# Redesigning a nanobody against a translation initiation factor

The surface this nanobody covers combines helices and neighboring loops, with nonpolar side chains set among lysines and acidic residues. It belongs to a translation initiation factor from an Acidobacteriota bacterium, and the sequence may represent just one domain. All structures and binding effects here come from computation, not experiment.

Target: MADTKLVWTSDPEAAKQLRNEGKLETPKDVEPSKQTVRVALDRKRRAGKTVTVAAGFQHTPSTLEQVAKTLKKKCGSGGTAKDGEIEIQGDHAEKVAAELAKLGYRVKR

Starting nanobody: QVQLVESGGGLVQAGGSLRLSCAASESTLDDYTVGWFRQAPGPEREFVATILWVLGLTYYRNSVKGRFTISRDNAKNTVYLQMNNMKPEDTAVYYCAASERGGGRSEGEYAYWGQGTQVTVSS

Structure prediction before any mutation:
């Protein structure tokens, strides 16, 4: 019998289904100092609205949500975390990059 | 300014358990990384475990994984190192350390240090 191939996803509903089928490779938390995140502005999601996007996180969904909570608090803005990315409403790229660097991430703009 | 005080060191038989505590005074550790390091005769001070306080994210030296657990108690502003299944090679002075930035596995990344507490594991 062929070995079951494990896969990775950051989608919670897909992850639940794959876990039930025994096919999920759960993302693991990598130390901040051993991962690089990219911070950029994005205006394509809404007509003229700017969001700050931090991408490339290597974390479990739970850890990613905690990073997002920290960034939302420091920026005073709303935001979401999904698929190894964090979005913060508004133009906060400088502050997001600074706070992530303070947490120990390697940050690229 | 952060002042750190370790406690819980002592003598334990091989296979036994010990729990170290690191309490911070006059400051919250909310924005700190807290780590445990140890120094035995001969080798330099080596990394044991770290917790990034705000994220609860933990990392361990490979030789202690599965035996040691770092944790925090926000209400007491305290970090713990639970050491189970201890071995004679765990004998060392254990130091608690804190960094205002994301400290990793290198002692040079930590600005604040406790006085150290002796842990001795007898065979």
């Amino acid at each position: 019998m062929a070995d079951t191939k494990l896969v990775w996803t950051s989608d919670p509903e897909a992850a639940k289904q794959l876990r039930n089928e025994g096919k999920l490779e759960t993302p693991k938390d990598v130390e901040p100092s051993k991962q690089t995140v990219r911070v950029a502005l994005d205006r394509k999601r809404r007509a003229g609205k700017t969001v700050t996007v931090a991408a490339g996180f290597q974390h479990t969904p739970s850890t990613l949500e905690q990073v997002a909570k920290t960034l939302k608090k420091k920026c005073g803005s709303g935001g979401t975390a999904k698929d190894g990315e964090i979005e913060i409403q508004g133009d906060h790229a400088e502050k997001v990059a600074a706070e992530l660097a303070k947490l120990g991430y390697r940050v690229k703009r | 300014q952060v002042q750190l005080v370790e406690s819980g060191g002592g003598l334990v038989q091989a296979g036994g358990s010990l729990r170290l505590s690191c309490a911070a005074s006059e400051s919250t550790l909310d924005d700190y990384t807290v780590g445990w390091f140890r120094q035995a005769p001969g080798p330099e001070r080596e990394f044991v475990a770290t917790i990034l306080w705000v994220l609860g994210l933990t990392y361990y030296r490979n030789s202690v994984k599965g035996r040691f657990t770092i944790s925090r108690d926000n209400a007491k502003n305290t970090v713990y190192l639970q050491m189970n299944n201890m071995k004679p090679e765990d004998t060392a002075v254990y130091y608690c350390a804190a960094s205002e930035r994301g400290g990793g596995r290198s002692e040079g990344e930590y600005a604040y240090w406790g006085q150290g507490t002796q842990v001795t594991v007898s065979s």

Residues are numbered sequentially along each chain, not by an antibody scheme. In the binder's CDR2 loop, L52, L55, L57 and Y59 rest against the target. Binder D31 (CDR1) and R105 (CDR3) form salt bridges, and G102 (CDR3) makes a backbone hydrogen bond. Each mutant is compared with the working design, the best one so far.

## 1. R101→K

What happens with R101→K in CDR3?

Result: Predicted affinity holds steady, and the change is not kept. Both positively charged side chains only graze target K102, so little is gained or lost.

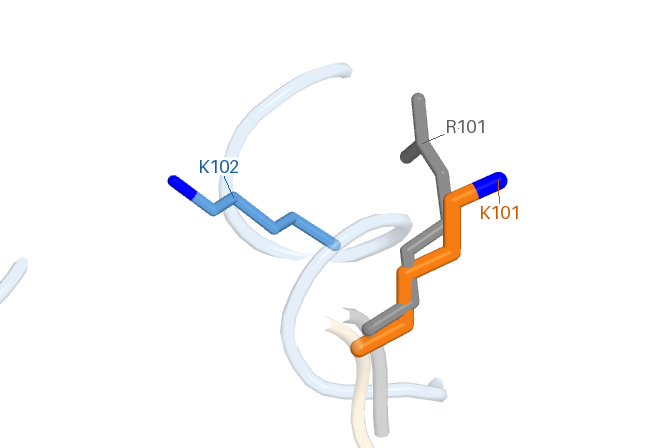
R101→K beside target K102, with the old side chain gray, the new one orange and target residues blue. Only one of the repeated predictions is pictured each time, with dashes for its possible hydrogen bonds; the text counts only contacts that most of the models share.

## 2. D31→E, L52→F, L55→V, Y59→R

How do D31→E in CDR1 and L52→F, L55→V and Y59→R in CDR2 fare together?

Result: Predicted affinity falls, and the mutant is dropped. It cannot be placed reliably on the target. Beforehand, binder D31 pairs with target K74, while L52 meets target L103, L55 meets Q66 and V67, and Y59 covers V30, E31 and P32. Altering so many contacts may spoil the fit, but no single change can be blamed.

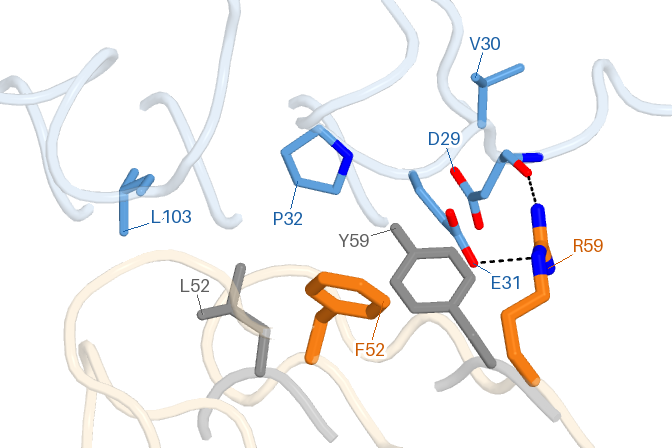
Y59→R and L52→F with target D29, V30, E31, P32 and L103.

## 3. D31→P, L55→G, R101→K, R105→G

What follows from combining D31→P, L55→G, R101→K and R105→G across the three loops?

Result: The mutant is predicted to bind more weakly and is set aside. Its position is uncertain. It removes the charges that pair with target K74 and E31, along with the leucine against target Q66 and V67, and any of these losses could matter.

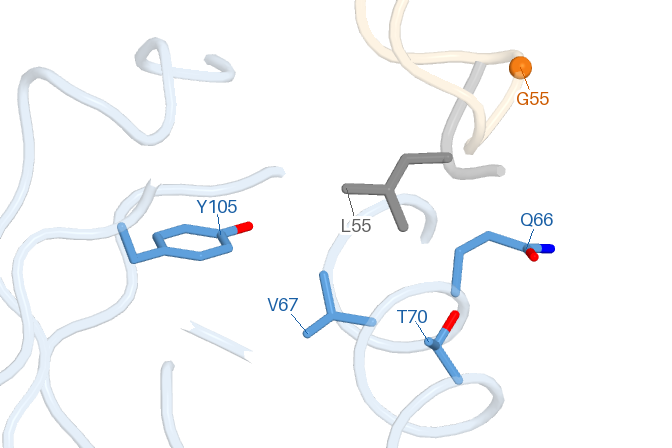
L55→G, laid onto the working design's pose, with target Q66, V67, T70 and Y105.

## 4. G102→Q

What does G102→Q do in CDR3?

Result: Predicted affinity falls, so glycine stays. Its backbone hydrogen-bonds to the backbone of target K102, whereas the mutant finds no dependable placement. Glutamine has the same bonding groups in its backbone, but glycine may allow a closer approach or an unusual loop bend.

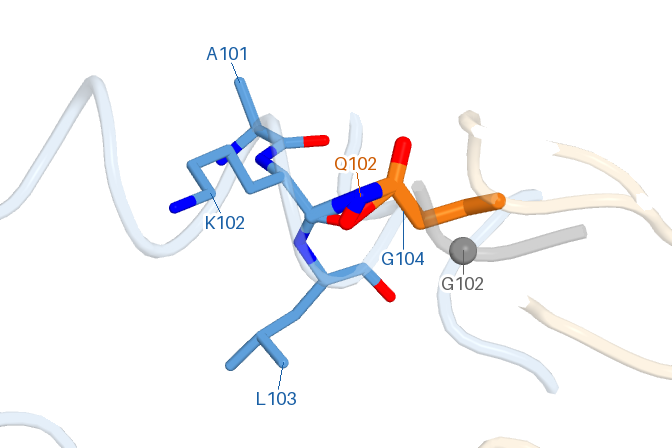
G102→Q with target A101, K102, L103 and G104.

## 5. L52→F, Y59→M, G102→R, R105→I

What about L52→F and Y59→M in CDR2, with G102→R and R105→I in CDR3?

Result: Predicted affinity falls sharply, and nothing is retained. The model cannot settle how this mutant sits. It replaces the glycine bonded to target K102, the arginine paired with target E31, and two residues lying against target L103 and V30 to P32. Their separate effects are unknown.

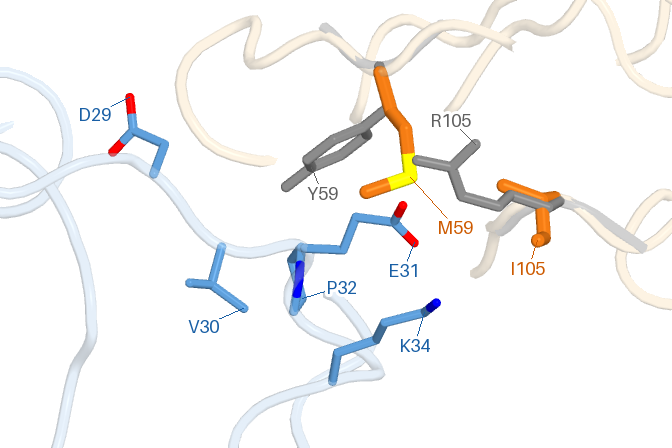
Y59→M and R105→I, laid onto the working design's pose, with target D29 to P32 and K34.

## 6. R101→E

How does the charge reversal R101→E in CDR3 play out?

Result: Predicted affinity is about the same, and arginine remains. Glutamate might be expected to attract target K102, yet it only brushes that lysine, as arginine does. Charge seems to matter little at so marginal a contact.

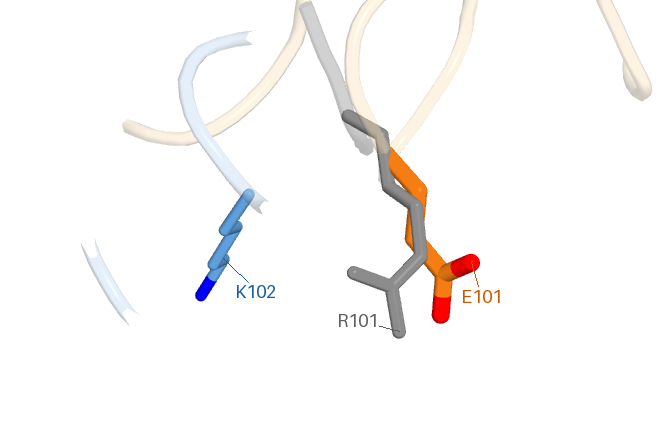
R101→E beside target K102.

## 7. L52→I

What comes of L52→I in CDR2?

Result: The mutant is predicted to bind more tightly and becomes the working design. Leucine lies against target L103, while isoleucine meets target P32 instead. Isoleucine branches closer to the backbone, which may suit the nonpolar proline ring.

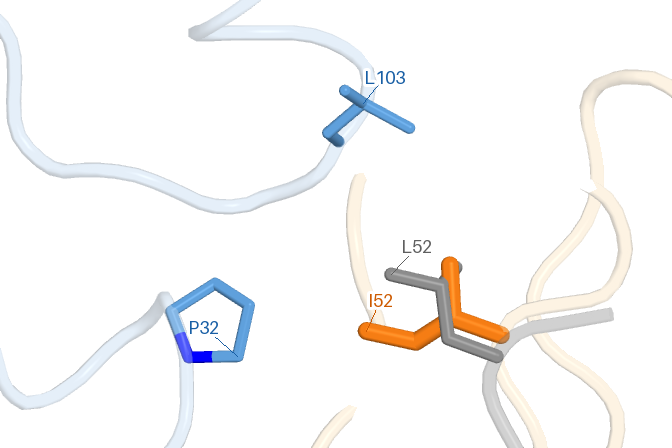
L52→I with target P32 and L103.

## 8. R105→N

How does R105→N in CDR3 fare?

Result: Predicted affinity falls, and arginine is retained. It forms a salt bridge with target E31, despite the like charge of nearby target K34. Short, neutral asparagine cannot make that ion pair, which may explain why the mutant has no reliable placement.

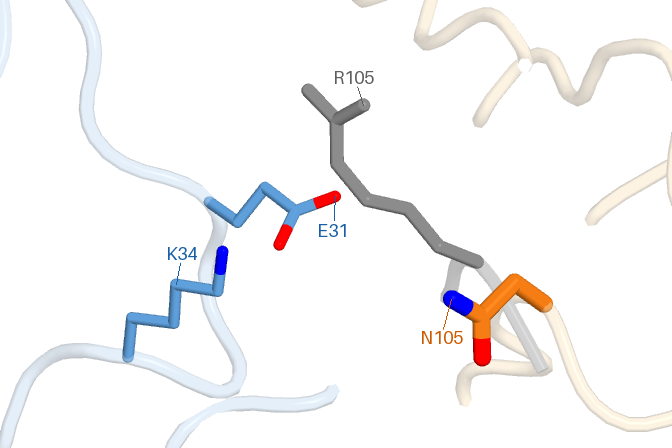
R105→N with target E31 and K34.

## 9. V54→A

What is the effect of V54→A in CDR2?

Result: Predicted affinity rises, and alanine joins the working design. Valine presses against target T70, whereas alanine just skims Q66 and T70. Reduced contact does not itself explain a gain, though a smaller side chain may let the loop sit more comfortably against the helix.

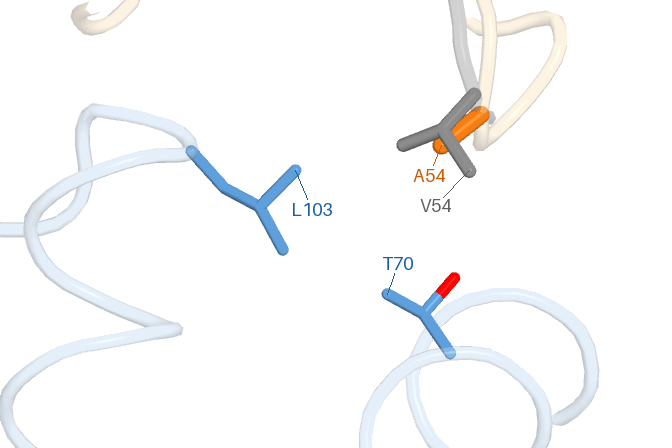
V54→A with target T70 and L103.

## 10. L55→I

What happens next door with L55→I?

Result: Predicted affinity hardly moves, so leucine stays. Both side chains rest on target Q66 and V67, and isoleucine also reaches target L103. An added contact need not bring a predicted benefit.

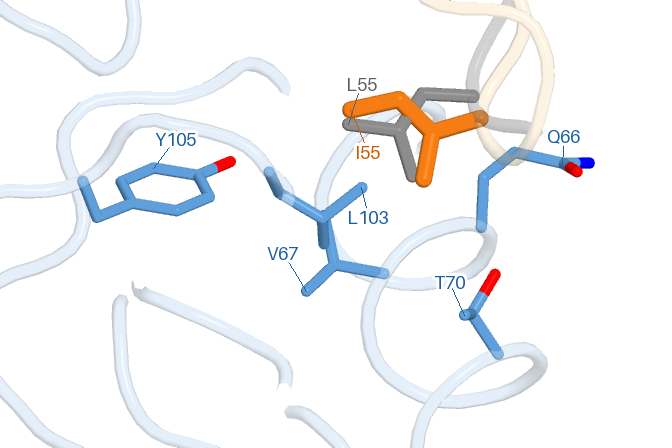
L55→I with target Q66, V67, T70, L103 and Y105.

## 11. R101→K

How does R101→K behave now that I52 and A54 are in place?

Result: Predicted affinity is essentially unchanged, and the change is not adopted. Lysine brushes target A101 as well as K102, but both contacts are faint.

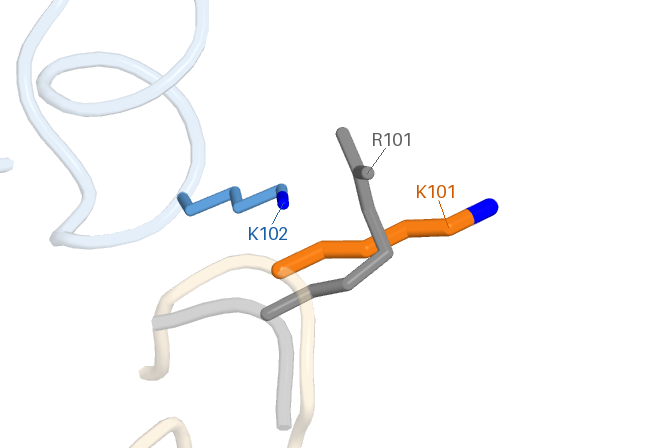
R101→K beside target K102.

## 12. T33→A, L55→I, R101→K, E109→D

What do T33→A in CDR1, L55→I in CDR2, and R101→K and E109→D in CDR3 do together?

Result: Predicted affinity rises, and all four changes enter the working design. Binder I55 keeps leucine's contacts with target Q66 and V67, and binder K101 grazes target K102 and G104. Binder positions 33 and 109 have no lasting target contact before or after.

The contacts do not explain the gain. Since L55→I and R101→K each make little difference alone, the other changes or the combination may be responsible, perhaps through loop shape.

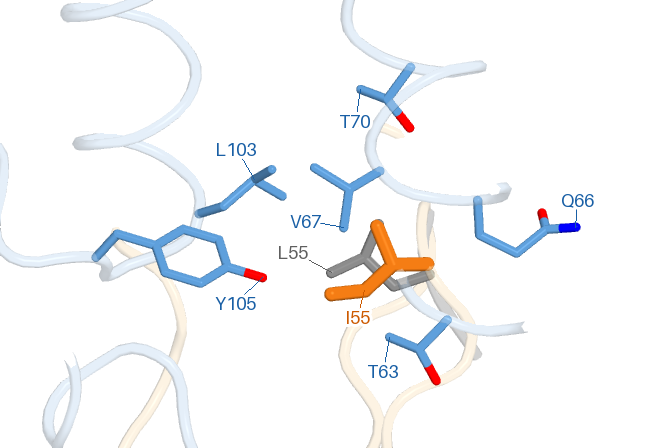
L55→I with target T63, Q66, V67, T70, L103 and Y105.

## 13. R105→N

What does R105→N do in this updated design?

Result: The mutant is predicted to bind much more weakly and is discarded. Arginine lies along target E31 and pairs with its charge, while asparagine keeps no consistent target contact. Losing that attraction apparently outweighs any relief from repulsion by target K34.

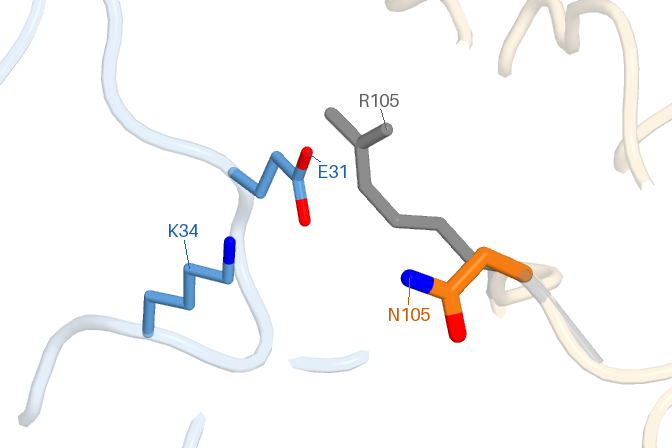
R105→N with target E31 and K34.

## 14. A54→P, I55→L, L57→I, G102→L

How do A54→P, I55→L and L57→I in CDR2 combine with G102→L in CDR3?

Result: Predicted affinity drops steeply, and the working design stands. The mutant's placement is unresolved. Beforehand, binder A54 and I55 face the helix around target Q66, L57 meets target D29 and P32, and G102 bonds to target K102. Proline could distort CDR2 and leucine could crowd the backbone bond, but neither effect is isolated.

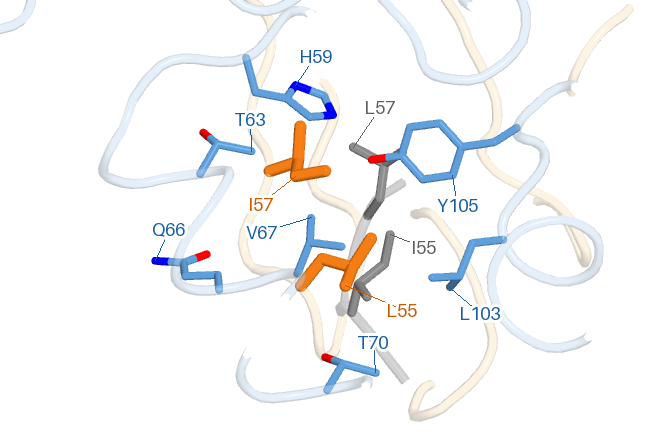
I55→L and L57→I with target H59, T63, Q66, V67, T70, L103 and Y105.

## 15. R105→L

What follows from R105→L in CDR3?

Result: Predicted affinity falls a long way, so arginine stays. Leucine loses both the close fit and the salt bridge with target E31, and merely grazes target K34. Like asparagine, it lacks the reach and positive charge this site seems to favor.

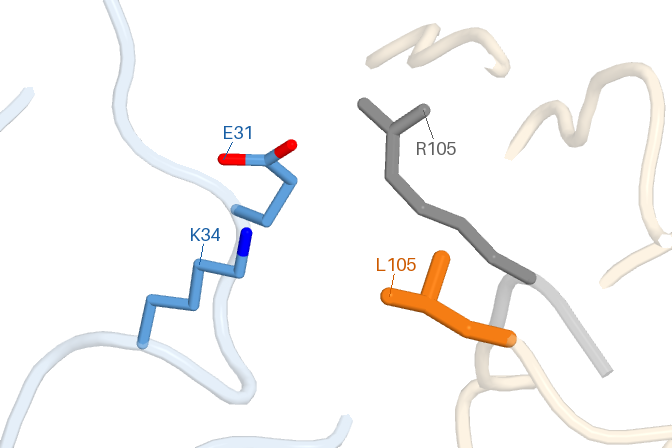
R105→L with target E31 and K34.

## 16. E100→D

What does E100→D do in CDR3?

Result: Predicted affinity stays level, and glutamate is kept. Both acids make only glancing contact with target K102, so their length appears unimportant.

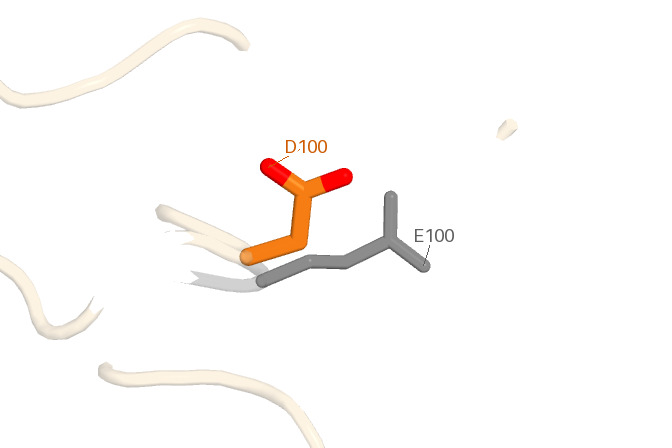
E100→D, with no target residue close enough to be drawn.

## What this target wants from a binder

The best design is the mutant from step 12, carrying T33→A, L52→I, V54→A, L55→I, R101→K and E109→D. It is predicted to bind far more tightly than the start, although its modelled interface is only moderately confident.

Final nanobody: QVQLVESGGGLVQAGGSLRLSCAASESTLDDYAVGWFRQAPGPEREFVATIIWAIGLTYYRNSVKGRFTISRDNAKNTVYLQMNNMKPEDTAVYYCAASEKGGGRSEGDYAYWGQGTQVTVSS

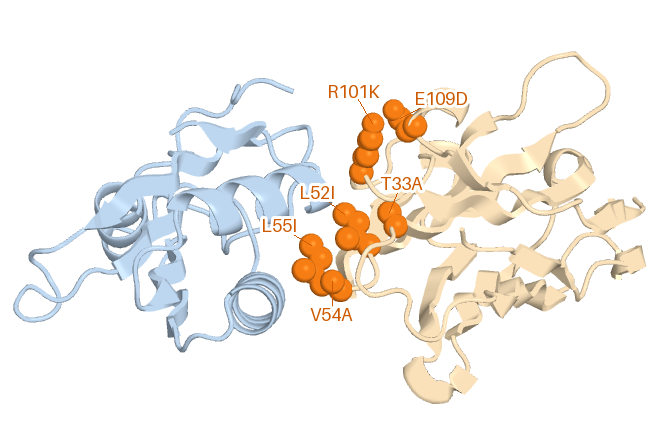
The final complex, with the target pale blue, the binder pale orange and side chains that differ from the start as orange spheres.

The predictions favor two features in CDR3: a long, positive arginine at binder position 105 to pair with target E31, and glycine at 102 for the backbone bond to target K102. In CDR2, they favor isoleucine at 52 against target P32, a small alanine at 54 near target T70, and leucine or isoleucine at 55 against target Q66 and V67.

Binder L57 against target D29 and P32, Y59 against target E31, and D31 paired with target K74 complete the interface, although D31 also lies near the like-charged target E99. These three are never changed alone, so their individual importance is uncertain.

Binder positions 100 and 101 tolerate the substitutions tried. The predictions argue against neutral replacements for R105, adding a side chain at 102, and altering several of the main contact residues at once.